Client: My target is a glyoxalase/bleomycin resistance/extradiol dioxygenase family protein from Undibacterium. The site spans several strands, their neighboring loops and a helix.

Target sequence: MHQQIFITLPAKDLARTKAFWQALGYGLDPKFSGDNAVSVILGEHIRLMLANEETFMHFSHKVVCDTSQALEVLHALSFDSREHVDALIAKARAAGAVVPDEAEDHGFMYAQGFYDPDGHGWNCCAWSTPADC

Starting minibinder: SEKMVFKDELEYNGARILALMLMKFELAKIEIKSKGEDRAAKKAELEKKKQAFLAEIEEDYKASQ

This is the structural model for those sequences.
């Protein structure tokens, strides 16, 4: 079983994308960042590495996807409550994210997504579990 | 630079993974922006930087125990 995930995504404008994730309230990790890549802490064992496009294409030997026309992956992040989802979506919208759809409420799950400044998709999901008594 | 504190071996190993990823990005920058003997010299310096960074991570892990 895997205990950690490290995700690398290309950024068209690394400074802009860094500012976006800061505005969402995520911590940065300057110890593991440089002038062509930024480390963003999404969770205790979940790390996002943002690399400028030139660097990303060089080490991957691939062209970067044109996210205005195509998308290959959607990420999902779990949240403790619908209120935390709404708070993050509000911050994302204020920071310039595209929020294309209204929130979906399935009773057991509440979700809404956004596209970051580079056109990468993120779905914010909360489980509605009245587990307490 | 600030001293790192590691809760456990999982965090320590995660930091080593991140260090290697960062060094890979630095290597890409060197390969894109330099050539010839200048490139070779920058790669050699990066290798030293990598070993120093990994040693710093290990030292801070030992100090966290």
């Amino acid at each position: 079983m895997h205990q950690q995930i490290f995700i690398t995504l290309p950024a068209k404008d690394l400074a802009r994308t860094k500012a976006f994730w800061q505005a969402l309230g995520y911590g940065l990790d300057p110890k593991f960042s440089g002038d062509n890549a930024v480390s963003v802490i999404l969770g205790e064992h979940i790390r996002l590495m943002l690399a400028n496009e030139e660097t990303f294409m060089h080490f991957s030997h691939k062209v970067v996807c044109d996210t205005s026309q195509a998308l290959e992956v959607l990420h999902a992040l779990s949240f403790d409550s619908r209120e935390h989802v709404d708070a993050l979506i509000a911050k994302a919208r204020a920071a310039g994210a595209v929020v294309p759809d209204e929130a979906e409420d399935h009773g057991f799950m509440y979700a809404q997504g956004f596209y970051d400044p580079d056109g990468h998709g993120w779905n914010c999901c909360a489980w509605s579990t009245p587990a307490d008594c | 630079s600030e001293k790192m504190v590691f809760k456990d071996e999982l965090e320590y190993n995660g930091a080593r993974i991140l260090a290697l990823m960062l060094m890979k990005f630095e290597l890409a920058k060197i390969e894109i922006k330099s050539k010839g003997e200048d490139r070779a010299a920058k790669k050699a310096e990066l290798e030293k930087k990598k070993q120093a960074f990994l040693a710093e991570i290990e030292e801070d892990y030992k100090a966290s125990q």

Consultant: The binder lays its first helix across target Phe6 and Met49, reaching toward His58 and Phe59, while its opening loop and second helix meet target Lys31 and Phe32. All structures and binding effects here are computed estimates, untested by experiment.

Client: What does E26L + F53L do?

Consultant: Binder Glu26 in the first helix sits near the like-charged target Asp35, and Phe53 in the second rests against target Phe32. The pair is predicted to impair binding. No reliable pose emerges, so contacts cannot show which substitution is responsible. The starting design remains the running best.

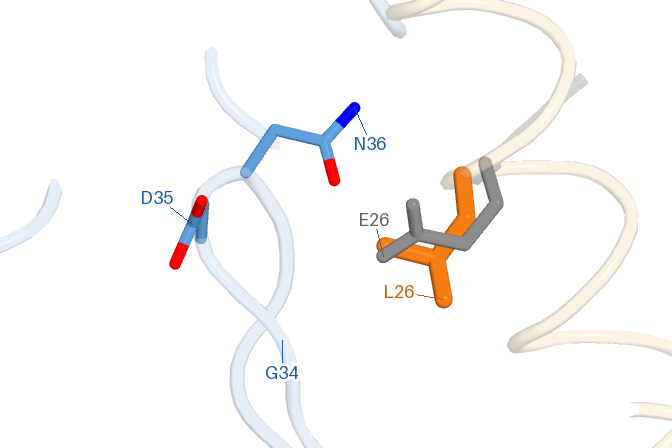
E26L beside target Gly34, Asp35 and Asn36, with the old side chain gray, the new one orange and target residues blue. Only one of the repeated predictions is pictured each time, with dashes for its possible hydrogen bonds; only those that persist from model to model count as bonds in the text.

Client: How about N13Q?

Consultant: Binder Asn13, in the first helix, has no lasting contact with the target. Predicted binding is essentially unchanged, and the substitution is not kept. Gln13 finds no steady partner either, which probably explains why a longer amide matters so little.

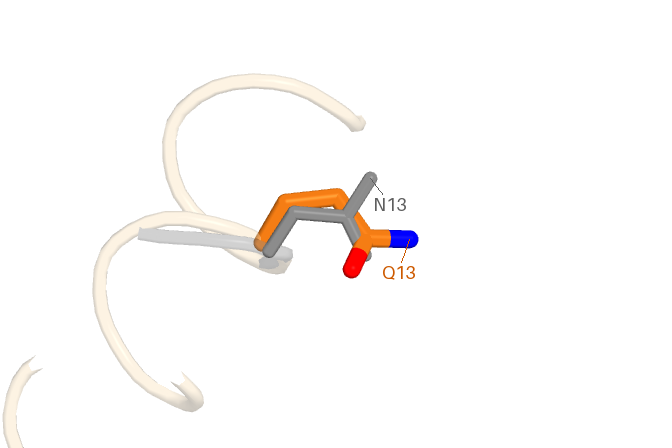
N13Q, with no target residue near enough to draw.

Client: And K7Y, in the opening loop?

Consultant: Binder Lys7 forms a salt bridge with target Glu44. This variant is a poorer predicted binder, so lysine stays. Tyr7 makes no steady contact, and packing shifts along the first helix. The likely cost is giving up a charge pair for a neutral ring with nothing to rest on.

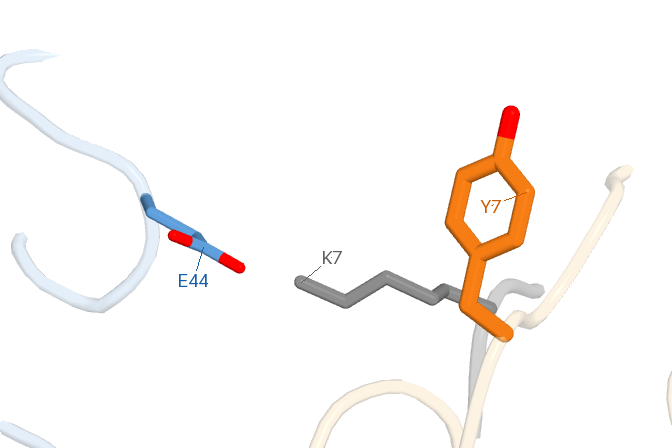
K7Y near target Glu44.

Client: What happens with L10Y?

Consultant: Binder Leu10, early in the first helix, nestles against target Gln3, Gln4 and His45. Tyrosine is predicted to impair binding and is set aside. It has a backbone hydrogen bond to Gln4 but packs only against Gln3, suggesting that the long, flat ring fits this spot less well than branched leucine.

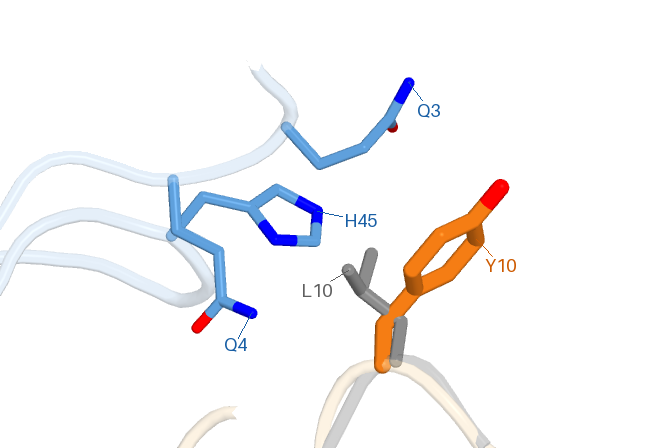
L10Y with target Gln3, Gln4 and His45.

Client: What about M21Y?

Consultant: Midway along that helix, binder Met21 touches target Phe6 and Met49. The variant is about as good a predicted binder as the running best, which stands. Tyr21 retains Met49 and trades Phe6 for target Phe59, so one hydrophobic contact may simply offset another.

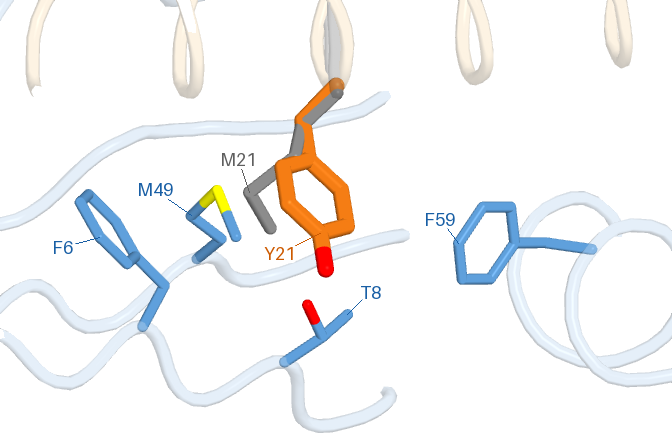
M21Y among target Phe6, Thr8, Met49 and Phe59.

Client: How does E31W + I32L fare?

Consultant: Near the helix's far end, binder Glu31 lies against target His58 and hydrogen-bonds to it, while Ile32 contacts target Glu54 and His58. The result is a poorer predicted binder, and neither substitution is kept. Losing the glutamate's hydrogen bond could matter, but the pose is too uncertain to say.

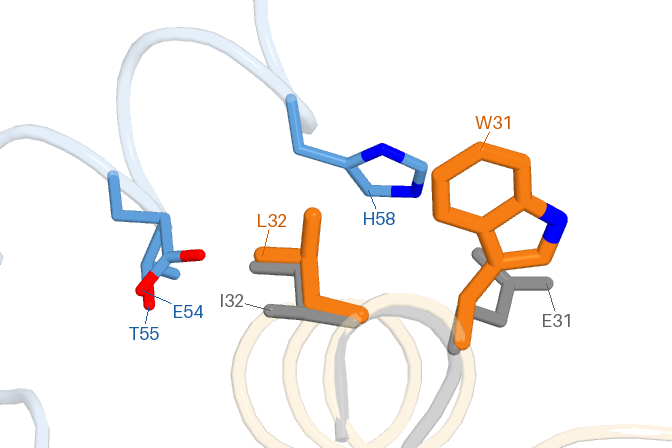
E31W + I32L beside target Glu54, Thr55 and His58.

Client: And E2M + L22V?

Consultant: Binder Glu2, in the opening loop, has a backbone hydrogen bond to target Lys31, and helical Leu22 meets target Phe32 and Ser33. Predicted binding holds level, so the running best is unchanged. Met2 only grazes Lys31, Val22 keeps just Phe32, and binder Ala15 loses that ring. These lost contacts may contribute little.

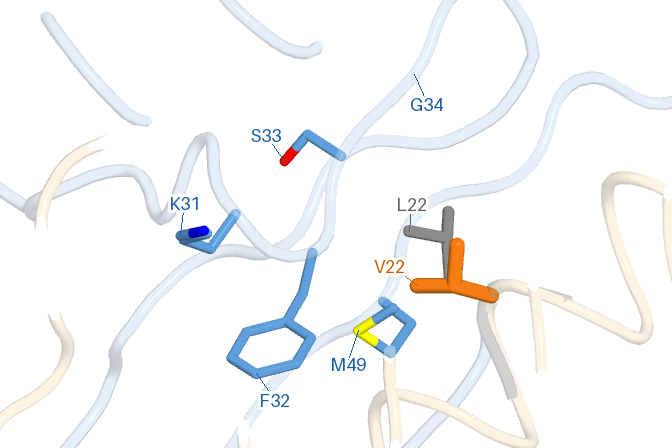
L22V with target Lys31, Phe32, Ser33, Gly34 and Met49.

Client: What comes of L18V?

Consultant: Binder Leu18 sits centrally, among target Phe6, Phe32, Arg47 and Met49. Shortening it is predicted to impair binding, so leucine remains. Val18 keeps the three hydrophobic partners but loses Arg47, and binder Lys29 loses its salt bridge to target Asp35. Valine probably fills the space less well, and it is generally less favorable in helices.

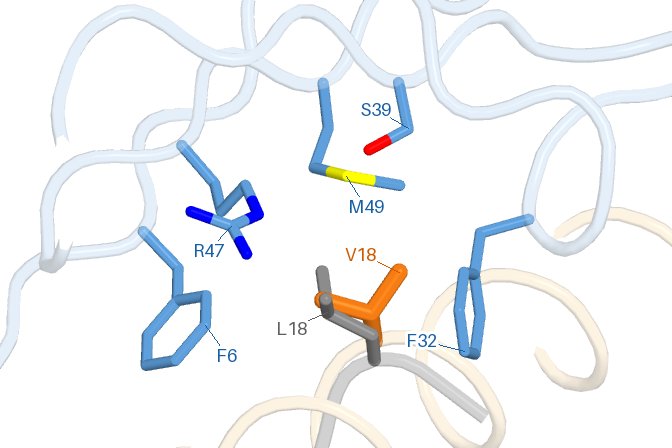
L18V amid target Phe6, Phe32, Ser39, Arg47 and Met49.

Client: What does K29G do?

Consultant: Binder Lys29, in the first helix, leans on target Asp35 and forms that salt bridge. Glycine is predicted to improve binding, and this variant becomes the running best. Gly29 merely brushes target Asn36 and Thr55. However, binder Ala19 now reaches target Phe32, and binder Phe25 gains target Ala51 and Phe56 while losing a backbone hydrogen bond to Asn36. Removing the long side chain may let the helix settle into packing worth more than the charge pair.

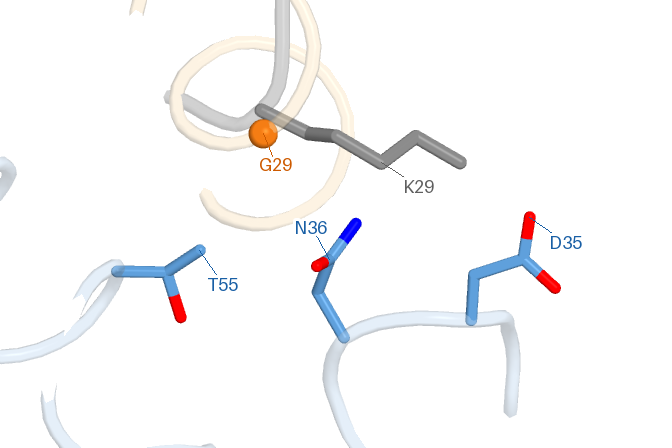
K29G near target Asp35, Asn36 and Thr55.

Client: How about N13E + G14R + M21Q?

Consultant: In the binder's first helix, Asn13 has no steady partner, Gly14 scarcely reaches target Gln4 and Phe6, and Met21 contacts target Phe6 and Met49. Together they give a better predicted binder, and all three carry forward. Arg14 stretches along target Gln4, Phe6 and Arg47 and hydrogen-bonds to the backbone of target Glu44. Glu13 remains unengaged, and Gln21 keeps Met49. Arginine's reach plausibly outweighs its proximity to positive Arg47 and some packing lost elsewhere, though its contribution is not isolated.

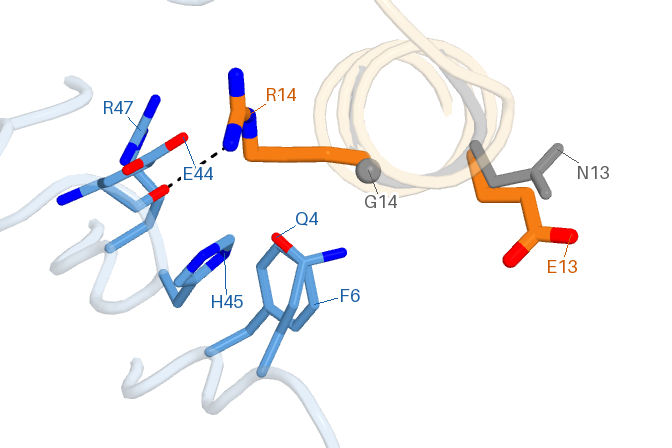
N13E + G14R with target Gln4, Phe6, Glu44, His45 and Arg47.

Client: What follows from E11R?

Consultant: Binder Glu11, in the first helix, lies near the similarly negative target Glu44. Reversing the charge leaves predicted binding much the same, so Glu11 stays. Binder Arg11 and Arg14 both form salt bridges with Glu44, but Lys7 loses its own. They may be competing for one carboxylate, with little net gain.

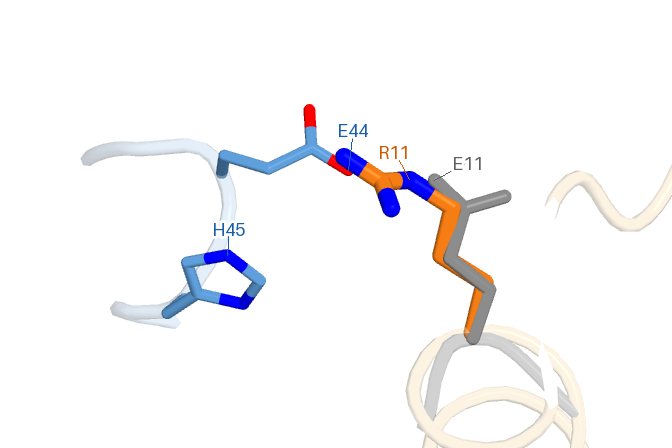
E11R beside target Glu44 and His45.

Client: And L18E + A19I?

Consultant: Binder Leu18 now contacts target Phe6, Phe32 and Arg47, and neighboring Ala19 touches Phe32. The combination is predicted to impair binding and is dropped. Both positions keep those partners, and Glu18 adds a salt bridge to Arg47 and a hydrogen bond to target Ser39. Yet it also approaches negative target Asp29, and binder Glu56 loses its bridge to target Lys31. Placing a charge between aromatic rings may cost more than the new bonds repay.

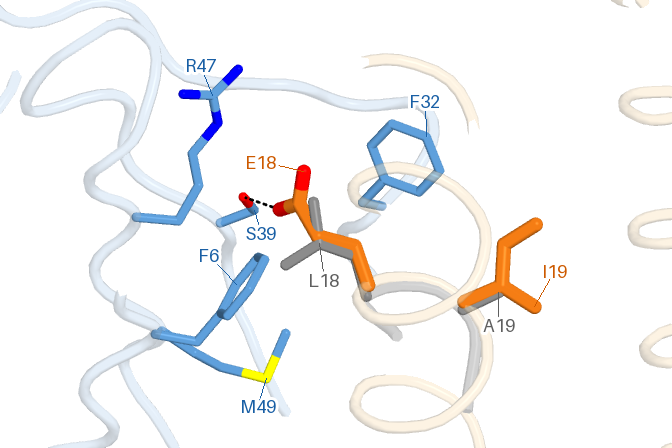
L18E + A19I among target Phe6, Phe32, Ser39, Arg47 and Met49.

Client: How does K24H + F53L turn out?

Consultant: Binder Lys24, in the first helix, rests on target Phe59, while Phe53 meets target Lys31 and Phe32. This is a better predicted binder and the new running best. His24 and Leu53 keep the same partners, binder Ile57 regains Phe32, and binder Leu10 regains target His45, though Phe25 loses target Asn36 and Phe56. Smaller leucine may ease packing around Phe32, or histidine may suit Phe59. The result also casts suspicion on E26L in the earlier pairing with F53L, although the background differs.

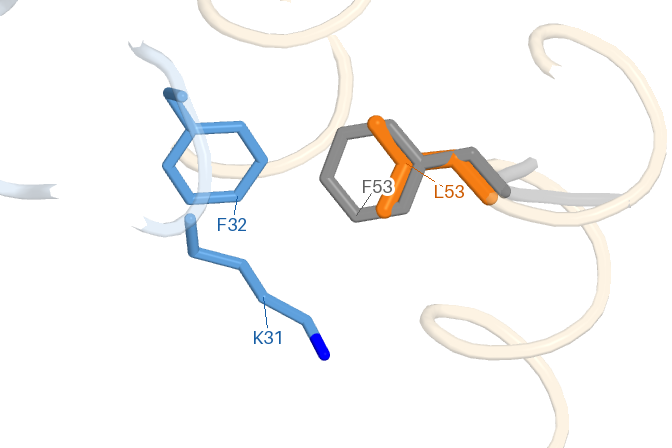
F53L against target Lys31 and Phe32.

Client: What about L18I + L22H?

Consultant: Binder Leu18 touches target Phe6 and Phe32, and Leu22 touches target Phe32 and Ser33. The pair is predicted to impair binding severely, so both leucines stay. There is no dependable pose to inspect. Altered branching and a polar ring might disturb the hydrophobic cover over Phe32, but that is conjecture.

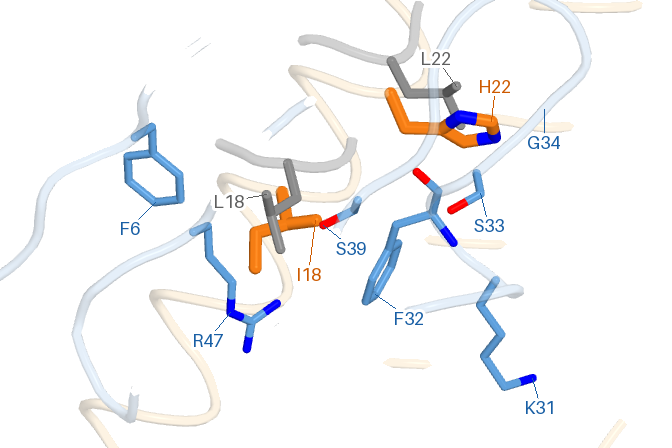
L18I + L22H near target Phe6, Phe32, Ser33 and Arg47.

Client: What happens with F25M + I32T?

Consultant: Binder Phe25 sits between the target's strands and helix, touching Thr8, Ala37, Met49, Ala51, Thr55 and Phe59. Binder Ile32 lies along target Glu54, Thr55 and His58. The variant is a poorer predicted binder and is not adopted. Met25 loses Thr8, Met49 and Ala51, while Thr32 retains only His58. Thinner packing at either position could explain it, and new hydrogen bonds elsewhere apparently do not compensate.

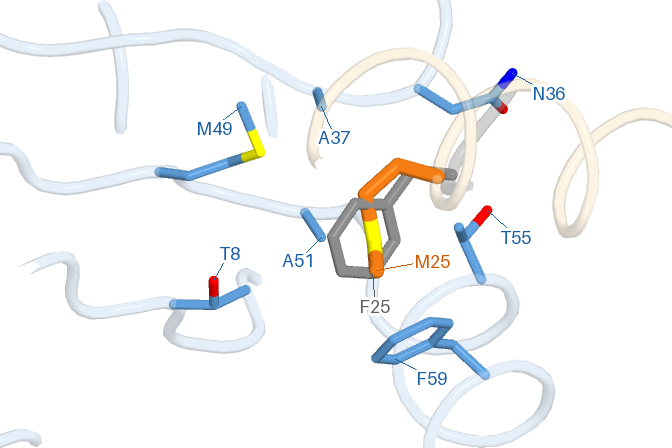
F25M among target Thr8, Ala37, Met49, Ala51, Thr55 and Phe59.

Client: And H24F + E26S + I32F?

Consultant: Binder His24 contacts target Phe59, and Ile32 contacts target Glu54, Thr55 and His58. Binder Glu26 now lies against the target loop from Gly34 to Asn36, hydrogen-bonding to the backbone of Asp35 and Asn36 and to the Asn36 side chain. These substitutions make a far poorer predicted binder, and none is kept. Phe24 still meets Phe59, but Ser26 hardly reaches Asn36, and the binder's new Phe32 keeps only Glu54. Serine seems too short to hold the loop, though the other substitutions may share the blame.

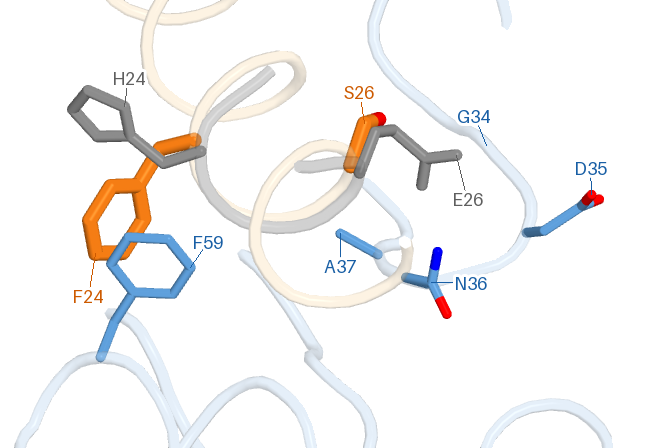
H24F + E26S with target Gly34, Asp35, Asn36, Ala37 and Phe59.

Client: What does R14G + G29K do?

Consultant: Binder Arg14 lies against target Phe6 and Arg47 and bonds to the Glu44 backbone, while Gly29 skims target Asn36 and Thr55. Restoring both starting residues is predicted to impair binding sharply, so the running best stands. Gly14 gives up arginine's packing and hydrogen bond. Lys29 touches Thr55 and hydrogen-bonds to Asn36, but binder Gln21 and Phe25 both lose target Met49. This fits a need for reach at position 14 and clearance at 29, without separating their effects.

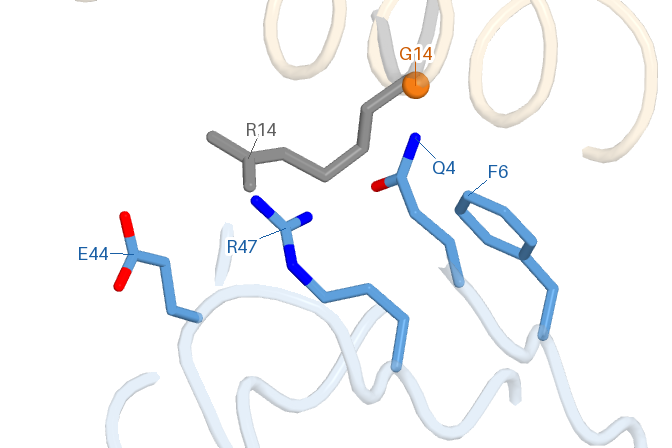
R14G beside target Gln4, Phe6, Glu44 and Arg47.

Client: How about E2Y + L18F + E26Y?

Consultant: Binder Glu2 has only glancing contact with target Lys31, Leu18 meets target Phe6 and Phe32, and Glu26 bonds to target Asp35 and Asn36. The variant is a much poorer predicted binder and is discarded. Its placement is uncertain, so contacts offer no explanation, though crowding at position 18 and lost hydrogen bonds at 26 are plausible.

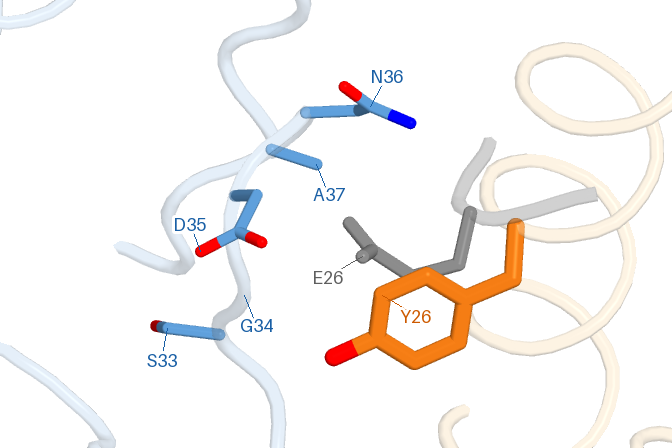
E26Y alongside target Ser33, Gly34, Asp35, Asn36 and Ala37.

Client: Which design is best overall?

Consultant: The one carrying N13E + G14R + M21Q + K24H + K29G + F53L. It is a far better predicted binder than the start, with a confidently modeled interface.

Final sequence: SEKMVFKDELEYERARILALQLMHFELAGIEIKSKGEDRAAKKAELEKKKQALLAEIEEDYKASQ

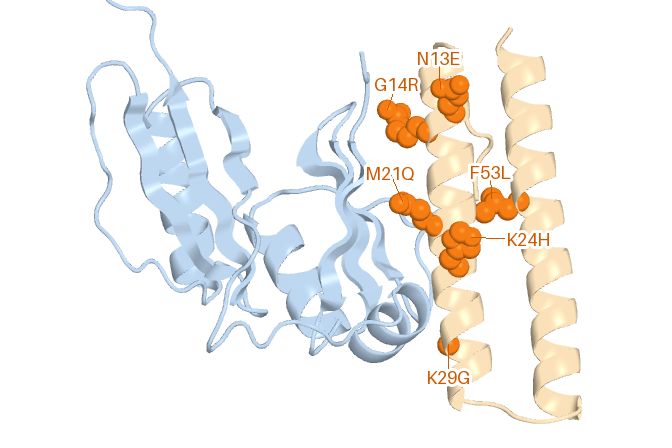
The final complex, with the target pale blue, the binder pale orange and side chains that differ from the start as orange spheres.

Client: So what does this target want from a binder?

Consultant: The predictions favor a helix with a closely fitted hydrophobic center: binder Leu18 against target Phe6 and Phe32, and the aromatic Phe25 between the target's strands and helix. Binder Leu10 and Ile32 supply aliphatic packing at either end, while Ala15, Ala19, Leu22, Leu53 and Ile57 surround target Phe32.

Around that center, they favor polar side chains long enough to reach their partners: binder Lys7 to the charge of target Glu44, Arg14 to its backbone, and Glu26 to the target loop at Asp35 and Asn36. Glycine is preferred over lysine at binder position 29. Support for Arg14, His24, Phe25, Glu26, Ile32 and Leu53 comes from combined substitutions, so their individual worth is less certain. Positions 13 and 21 appear more tolerant.

The predictions argue against tyrosine at binder positions 7 and 10, replacing Leu18, and combinations that thin the packing of Phe25 and Ile32 or remove Glu26. An extra salt bridge alone is no assurance of better predicted binding, as the fit of the whole helix seems to matter more.